Client: The target is a DUF3558 domain-containing protein from Streptomyces.

Target sequence: MRRRTLTNTATGLATAVLLLGAAACAGGTGDRDEKDHEAVACAHGTYAWSGIVREQRLTGLADPITLTKKKDFVSGVIRPLKGVSYKPHVTSTGPGVRAADAIKALGRRLGTREPLGDPSEPAEPEKTPSHFDYDTMGLEGPYYVWHSVGLVEADFTYTCRGGAKPVRGHVVTWETVGGGFLPCGDRVTEGPSGKTDAAARAAARKLCPAGSPAAKSA

Starting minibinder: MKKLPKNPHFMIPQPNGKDIEVIDLDDVDYTVEKVGDRDRITAKVEYPDGRTRIIIMEYKSLN

Predicted starting complex, target first:
């Protein structure tokens, strides 16, 4: 009722590469001006994105909860899963790609209002349990409660101006933290990306009674 | 903490028990309070029928 998030677009856009490539390739293997053009062109090259994946990664779980109609609130603690990492990183086949710049370009391609996770920030997994306190609104039954991080992965081709060979690479980063508090009596549903939430599936599988709709659809 | 992701979201059942809603902090009134190494978010969700729901959640501060 309040909001359903269905607006995610995962399709890469492979535009403008030919325009810059054509301008850059005019010289062939000429050496005299190539260094000046490479410095400028690599600073102002273009990214073509493909294989964009946006997926929630489970990072924490609460103990199983059963609501009754006699309580207005439920409180608990979401404990971090061990061994989970979401540190941002970028790999590439050649020079000229700075990780922070690639991540910023991906954020622009995705239309995010805030920066994606920056590899220069500390990226330790969450280690401290998180408190929660939810108004139950008179609902009842078994529930699963989790935390997650919205991972973003994408492949790229980076084309420098000035005839330099294109550089290919891969970005891993994150855009959101998230979670949920959902009934085991319902099938696992779509998350903010318009896809079945992978963290919700994992949480339901771990926390819901066997045979429940959420566990069966996980 | 400067790196709280811009779109913390939380999936909760609507009061009718049948529909799921996604709470984006961009769409609700909320406050943030530091509690040790965590950010405590208190969100107030208002419904057209005049009811409100209080949701408190904590996330590790990223700075």
């Amino acid at each position: 009722m309040r909001r359903r998030t269905l607006t995610n677009t995962a399709t890469g856009l492979a535009t403008a590469v030919l325009l810059l490539g054509a301008a850059a390739c005019a010289g062939g293997t000429g050496d005299r001006d190539e260094k000046d053009h490479e410095a400028v062109a690599c600073a102002h090259g273009t990214y073509a994105w493909s294989g964009i994946v946006r997926e929630q990664r489970l990072t924490g779980l609460a103990d199983p909860i059963t609501l009754t109609k006699k309580k207005d609130f439920v409180s608990g603690v979401i404990r971090p899963l061990k061994g989970v990492s979401y540190k941002p990183h970028v790999t590439s086949t050649g020079p000229g790609v700075r990780a922070a710049d690639a991540i910023k370009a991906l954020g622009r391609r995705l239309g995010t209002r805030e920066p994606l996770g920056d590899p220069s920030e500390p990226a330790e997994p969450e280690k401290t349990p998180s408190h929660f306190d939810y108004d139950t609104m008179g609902l009842e039954g078994p529930y699963y409660v989790w935390h997650s991080v919205g991972l973003v992965e994408a492949d790229f081709t980076y084309t420098c101006r000035g005839g330099a060979k294109p550089v290919r690479g891969h970005v891993v980063t994150w855009e959101t933290v998230g979670g949920g508090f959902l009934p085991c009596g319902d099938r696992v549903t779509e998350g903010p990306s318009g896809k079945t939430d992978a963290a919700a599936r994992a949480a339901a599988r771990k926390l819901c009674p066997a045979g429940s709709p959420a566990a069966k659809s996980a | 903490m400067k790196k709280l992701p811009k779109n913390p979201h939380f999936m909760i059942p609507q009061p009718n028990g049948k529909d799921i809603e996604v709470i984006d902090l961009d769409d609700v009134d909320y406050t943030v309070e530091k509690v040790g190494d965590r950010d405590r978010i208190t969100a107030k969700v208002e419904y057209p029928d005049g009811r409100t729901r209080i949701i408190i959640m904590e996330y590790k501060s990223l700075n």

Consultant: Every structure and binding outcome here is a prediction from modelling, not a measurement.

Client: What does I56Y do to the binder?

Consultant: I56, in the binder's fifth strand, pairs its backbone with target D133 and rests against that residue. The variant scores far below the starting design, which remains the baseline. No reliable pose emerges, so I can only infer that tyrosine is too bulky here.

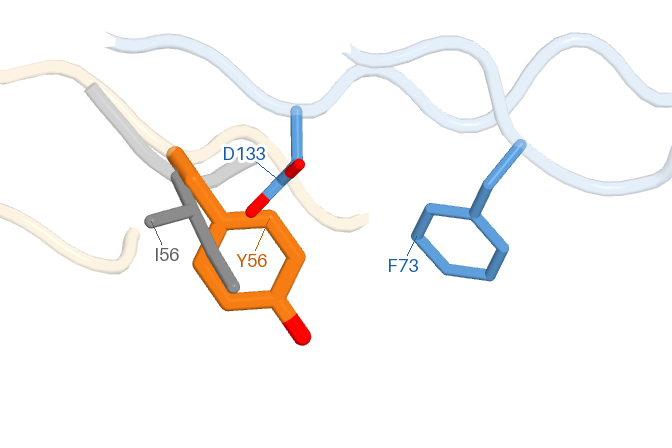
I56Y beside target F73 and D133, with the old side chain gray, the new one orange and target residues blue. Dashes in these pictures mark polar contacts in a single prediction; some don't hold up in repeat predictions, and the text doesn't count them.

Client: And E58Y, along the same strand?

Consultant: E58 lies against target H131 and hydrogen bonds to its backbone through both main chain and side chain. With tyrosine, the modelled interaction gets weaker and the binder's placement is uncertain. Losing the carboxylate's hydrogen bond is a plausible cause.

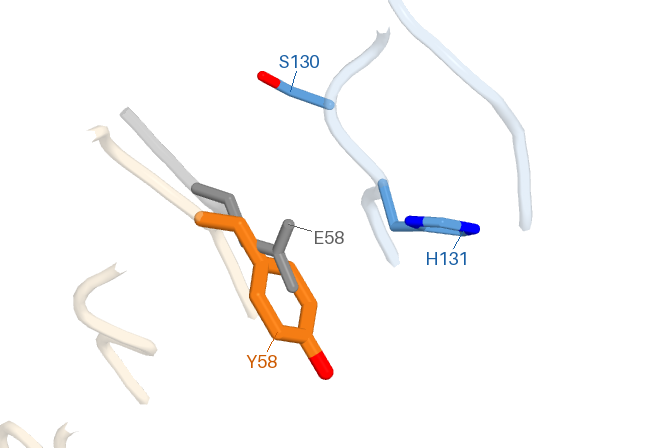
E58Y with target S130 and H131.

Client: What about M57F, between those positions?

Consultant: M57 only grazes target H131. The modelled interface improves, and this variant becomes the baseline. F57 brushes H131 and F132, while binder K6 gains contact with target E175. A rigid ring may fill the space better, but such light contacts don't really explain the gain.

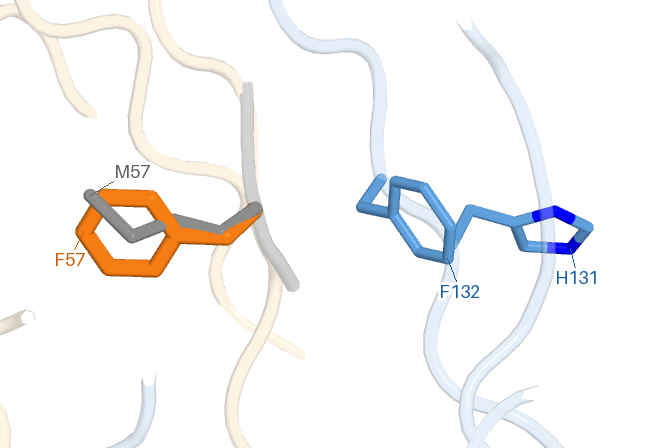
M57F with target H131 and F132.

Client: How does L62Y fare?

Consultant: L62, in the binder's C-terminal tail, sits against target W174. The mutation is predicted to stabilize the complex, so it joins M57F in the baseline. Y62 stays against W174, although K6 loses its contact with E175. Tyrosine probably offers the tryptophan a broader, flatter partner than leucine does.

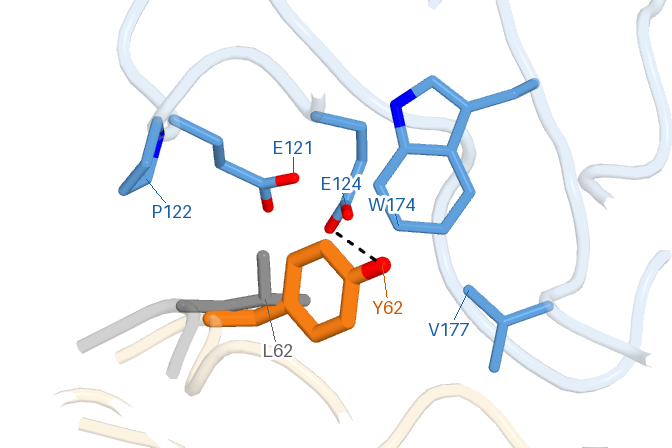
L62Y with target W174, V177, E121, P122 and E124.

Client: What happens with N7G+P8A+R38K+I56V?

Consultant: In the N-terminal loop, N7 skims target R113, T176 and V177, and P8 leans on V177. R38, in the fourth strand, contacts E126 and S130, and I56 pairs with D133. This variant scores above the baseline and replaces it.

K38 hydrogen bonds to T128 and S130, and V56 keeps the strand pairing. The loop finds new anchors: the backbones of K6 and A8 bond to T176, P5 settles against it, and L4's backbone bonds to R113. Binder K6 gives up contact with W174, and binder D24 its salt bridge to R113. Glycine's flexibility and the removal of proline may let the loop fit closer, but no single mutation can be credited.

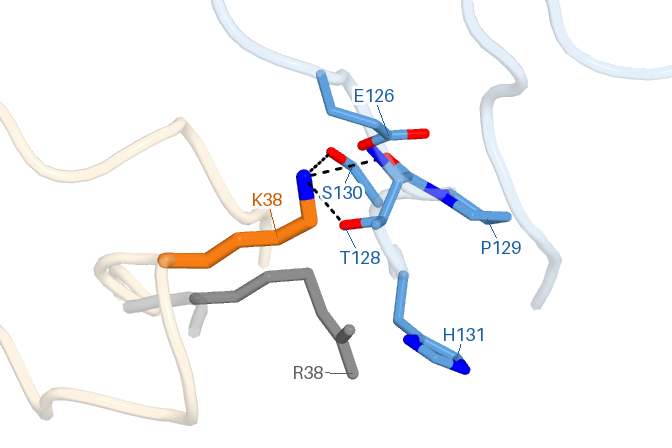
R38K with target E126, T128, P129, S130 and H131.

Client: What is the prediction for H9K?

Consultant: H9, in the first strand, pairs its backbone with target V177 and G179 and nestles against Q56, G178 and P192. The variant is expected to be a weaker binder. K9 keeps the pairing but loses the other contacts, and the loop anchors at L4, P5 and K6 go too. A flexible chain seems a poor substitute for the compact ring.

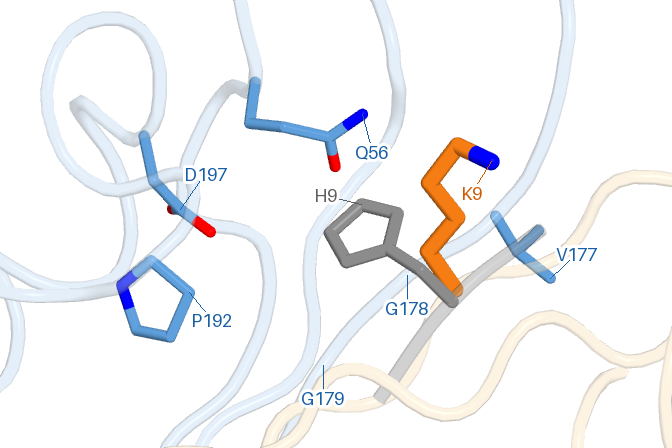
H9K with target Q56, V177, G178, G179, P192 and D197.

Client: And H9Q, with a neutral side chain?

Consultant: It replaces the same ring against Q56, G178 and P192, and the modelled interface deteriorates. The backbone pairing survives and binder F10 picks up G178, but the ring's contacts and the same loop anchors vanish. That suggests lysine's charge was not the whole problem.

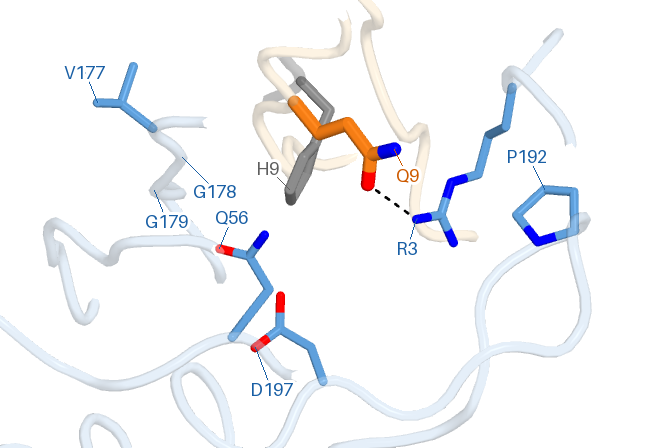
H9Q with target Q56, V177, G178, G179 and P192.

Client: What does A8R do next door?

Consultant: A8 hydrogen bonds through its backbone to target T176. Arginine is predicted to destabilize the complex. The pose shifts, with R8 lying against V177 instead. Binder K3 gains a salt bridge to target E114, but the L4, P5 and K6 anchors are lost. A long side chain may keep this loop from sitting close.

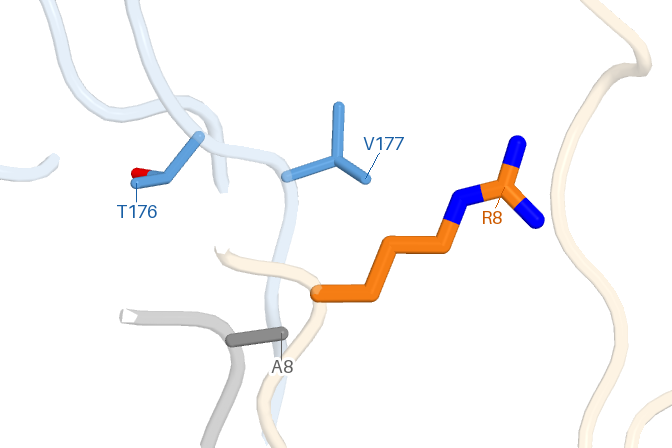
A8R with target T176 and V177.

Client: How about H9R?

Consultant: Again the contacts at stake are the histidine's with Q56, G178 and P192. The variant scores below the baseline. R9 retains only the backbone pairing, and the same loop anchors disappear. Lysine, glutamine and arginine all behave alike, so histidine's shape probably matters, both locally and in positioning the preceding loop.

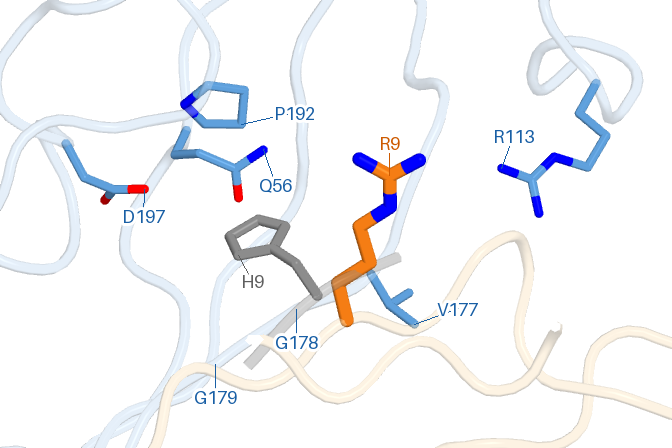
H9R with target Q56, R113, V177, G178, G179 and P192.

Client: What comes of G7N+H9Q+F57E+Y62L?

Consultant: G7 lightly touches target T176 and V177, and H9 sits against Q56, G178 and P192. F57 brushes H131, F132, Y134 and H147, while Y62 rests on W174 and V177. The modelled interaction gets weaker.

E57 makes new hydrogen bonds to Y134 and H147, and N7 stays peripheral. However, L62 has no lasting contact, Q9 keeps only its pairing, and the loop anchors are lost. H9Q is unfavorable alone and Y62L undoes an earlier gain, so this says little about E57 itself.

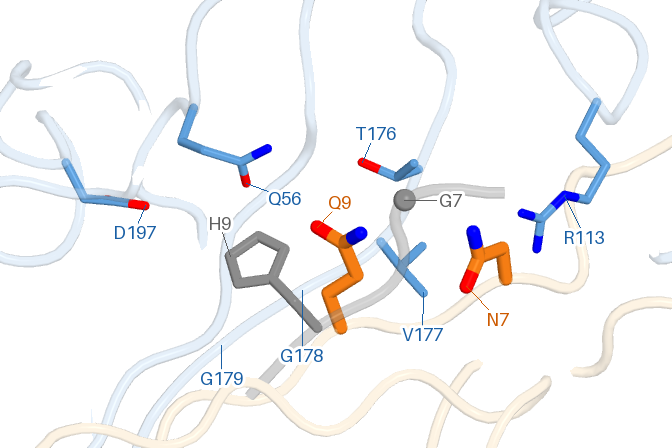
H9Q and G7N with target Q56, R113, T176, V177, G178 and G179.

Client: What about V56Y on this baseline?

Consultant: V56 pairs with target D133 and lies against it. Tyrosine is expected to give a weaker binder. Y56 keeps both interactions, so the contacts don't account for the drop. Since I56Y also lost ground, I infer that this strand position prefers a compact, beta-branched residue.

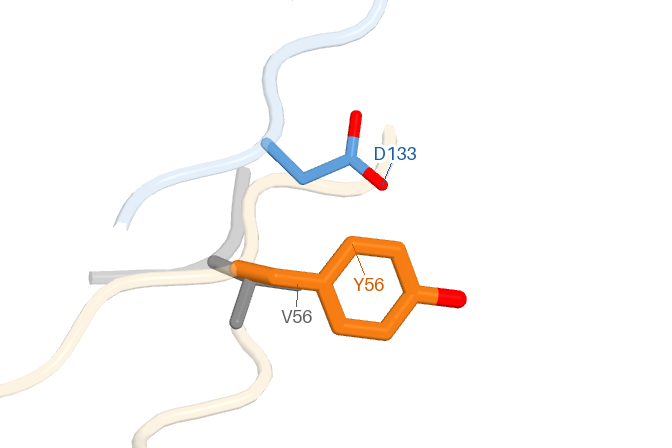
V56Y with target D133.

Client: How does P5K+K6E+R53Q+E58Y turn out?

Consultant: P5 rests on target T176, and K6 contacts R113 while its backbone bonds to T176. R53, in the fifth strand, bonds to the D135 backbone and lies along M137. E58 sits against S130 and bonds to H131. The modelled interface deteriorates sharply, leaving no dependable pose. E58Y is already unfavorable alone in the starting design, and disturbing the loop and R53 may add to that, but their shares can't be separated.

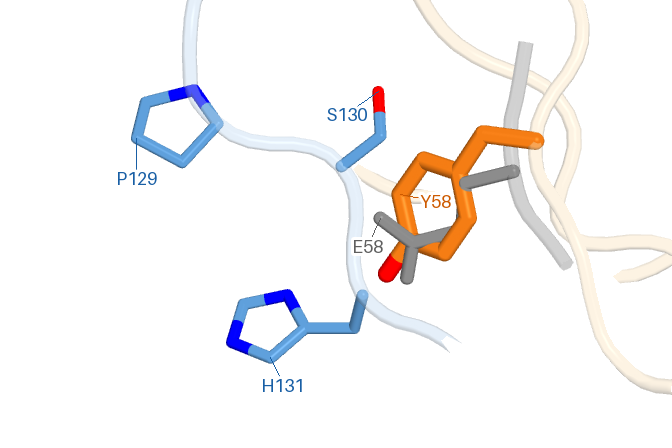
E58Y, overlaid on the baseline's pose, with target P129, S130 and H131.

Client: And a charge reversal, E58K?

Consultant: E58 contacts target S130 and H131, with its side chain bonding to the H131 backbone. The variant scores far below the baseline. K58 keeps the strand pairing and still touches H131, but the side-chain bond is gone. Binder K38 also loses hydrogen bonds to the T128 backbone and S130, and L4 lets go of R113, while K6 and G7 find backbone bonds to E114 and T176. Lysine cannot accept a hydrogen bond as a carboxylate does, and it may repel K38.

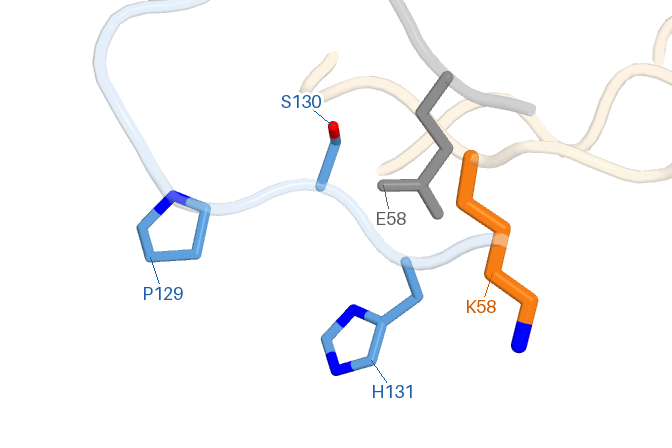
E58K with target P129, S130 and H131.

Client: What is the effect of P13I+D37S+I54A+V56F?

Consultant: P13, in the first strand, fits against target L139, F181 and P183. D37, in a loop, just reaches T128. I54 contacts F73 and pairs with D135, and V56 pairs with D133. Together the mutations are predicted to destabilize the complex greatly.

I13 retains only P183, S37 makes no steady contact, and A54 loses both F73 and the pairing. F56 spreads over H131, F132 and D133, but its backbone pairing is gone. Some hydrogen bonds appear elsewhere, while the L4 and P5 anchors drop away. Lost hydrophobic contact and a loosened strand are likely causes, though no one mutation is isolated.

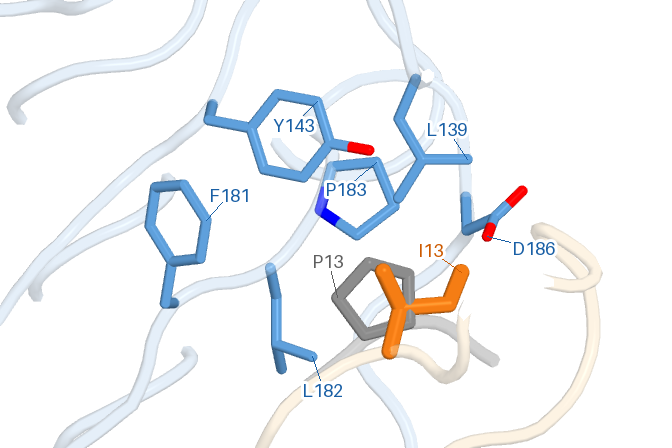
P13I with target L139, Y143, F181, L182 and P183.

Client: What does E58D do?

Consultant: It shortens the acid that lies against target S130 and bonds to H131. The variant scores about level with the baseline, so E58 stays. D58 keeps those interactions and adds a backbone bond to H147. Set beside tyrosine and lysine, this suggests the carboxylate matters more than its reach.

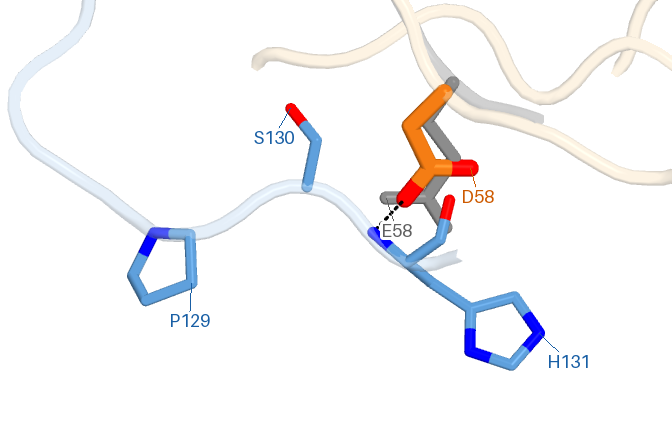
E58D with target P129, S130 and H131.

Client: And V28Q?

Consultant: V28 is a loop residue with no consistent target contact. The modelled interaction gets weaker. Q28 makes none either, but L4 loses its bond to R113 and binder V22 loses target G191, while E58 gains a backbone bond to H147. The effect looks indirect, perhaps through the binder's own fold.

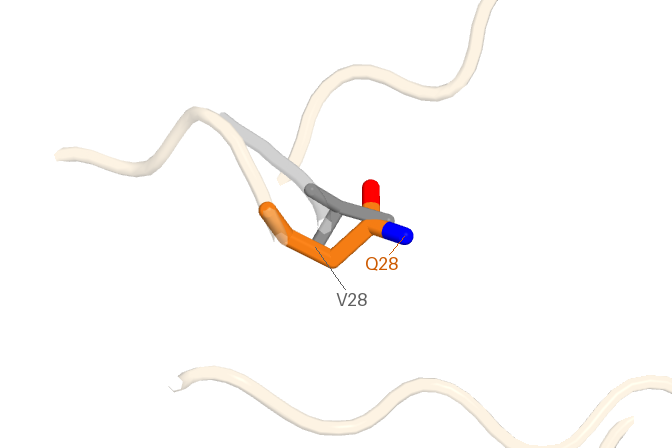
V28Q, with no target residue close enough to draw.

Client: What about F10R+P13D+V22L+K38E?

Consultant: F10 lies against target Y134 and the G179 to F181 stretch, and P13 against L139, F181 and P183. V22, in the second strand, contacts G191 and P192, and K38 bonds to T128 and S130. The variant is expected to be a much weaker binder, and it cannot be placed with confidence. Putting charges on largely nonpolar surfaces and reversing K38's charge are plausible causes, but none is tested alone.

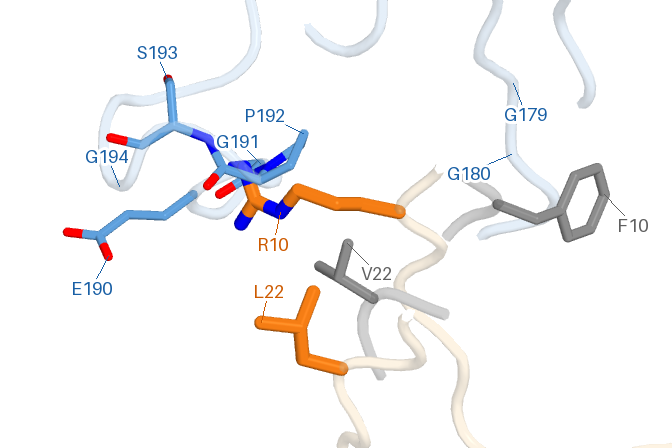
F10R and V22L, overlaid on the baseline's pose, with target G179, G180, G191 and P192.

Client: Which design comes out best overall?

Consultant: The one carrying N7G+P8A+R38K+I56V+M57F+L62Y. It scores far above the start, and its interface is predicted with confidence.

Final sequence: MKKLPKGAHFMIPQPNGKDIEVIDLDDVDYTVEKVGDKDRITAKVEYPDGRTRIIVFEYKSYN

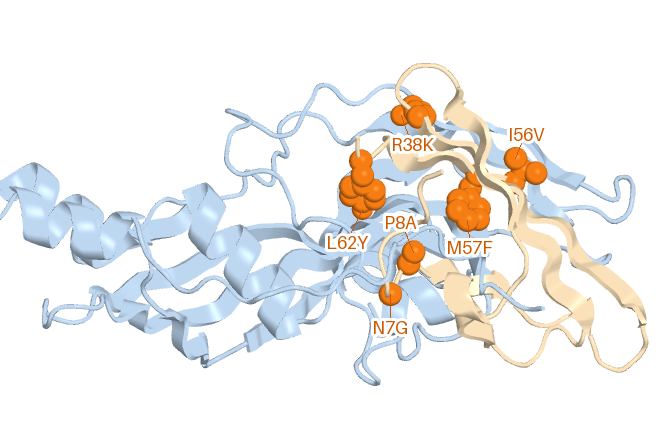
The final complex, with the target pale blue, the binder pale orange and side chains that differ from the start as orange spheres.

Client: So what does this target want from a binder?

Consultant: The predictions favor backbone pairing along two target strands: binder H9 and M11 with V177, G179 and F181, and binder I54, V56 and E58 with D135, D133 and H131. Nonpolar side chains surround that pairing, with F10 on Y134, M11 on W146 and L182, P13 on L139 and F181, and I54 on F73, though none of these is tested individually.

Single mutations give the clearest preferences: histidine at binder position 9, a compact branched residue at 56, phenylalanine over methionine at 57, an acid at 58, and tyrosine at 62 against target W174. The best model also has small residues at 7 and 8, the N-terminal loop anchored to T176 and R113, and K38 bonded to T128 and S130.

The predictions argue against arginine at 8, long flexible replacements for H9, tyrosine at 56, tyrosine or lysine at 58, and probably charges at 10 and 13. Even V28, away from the interface, is better kept than changed to glutamine.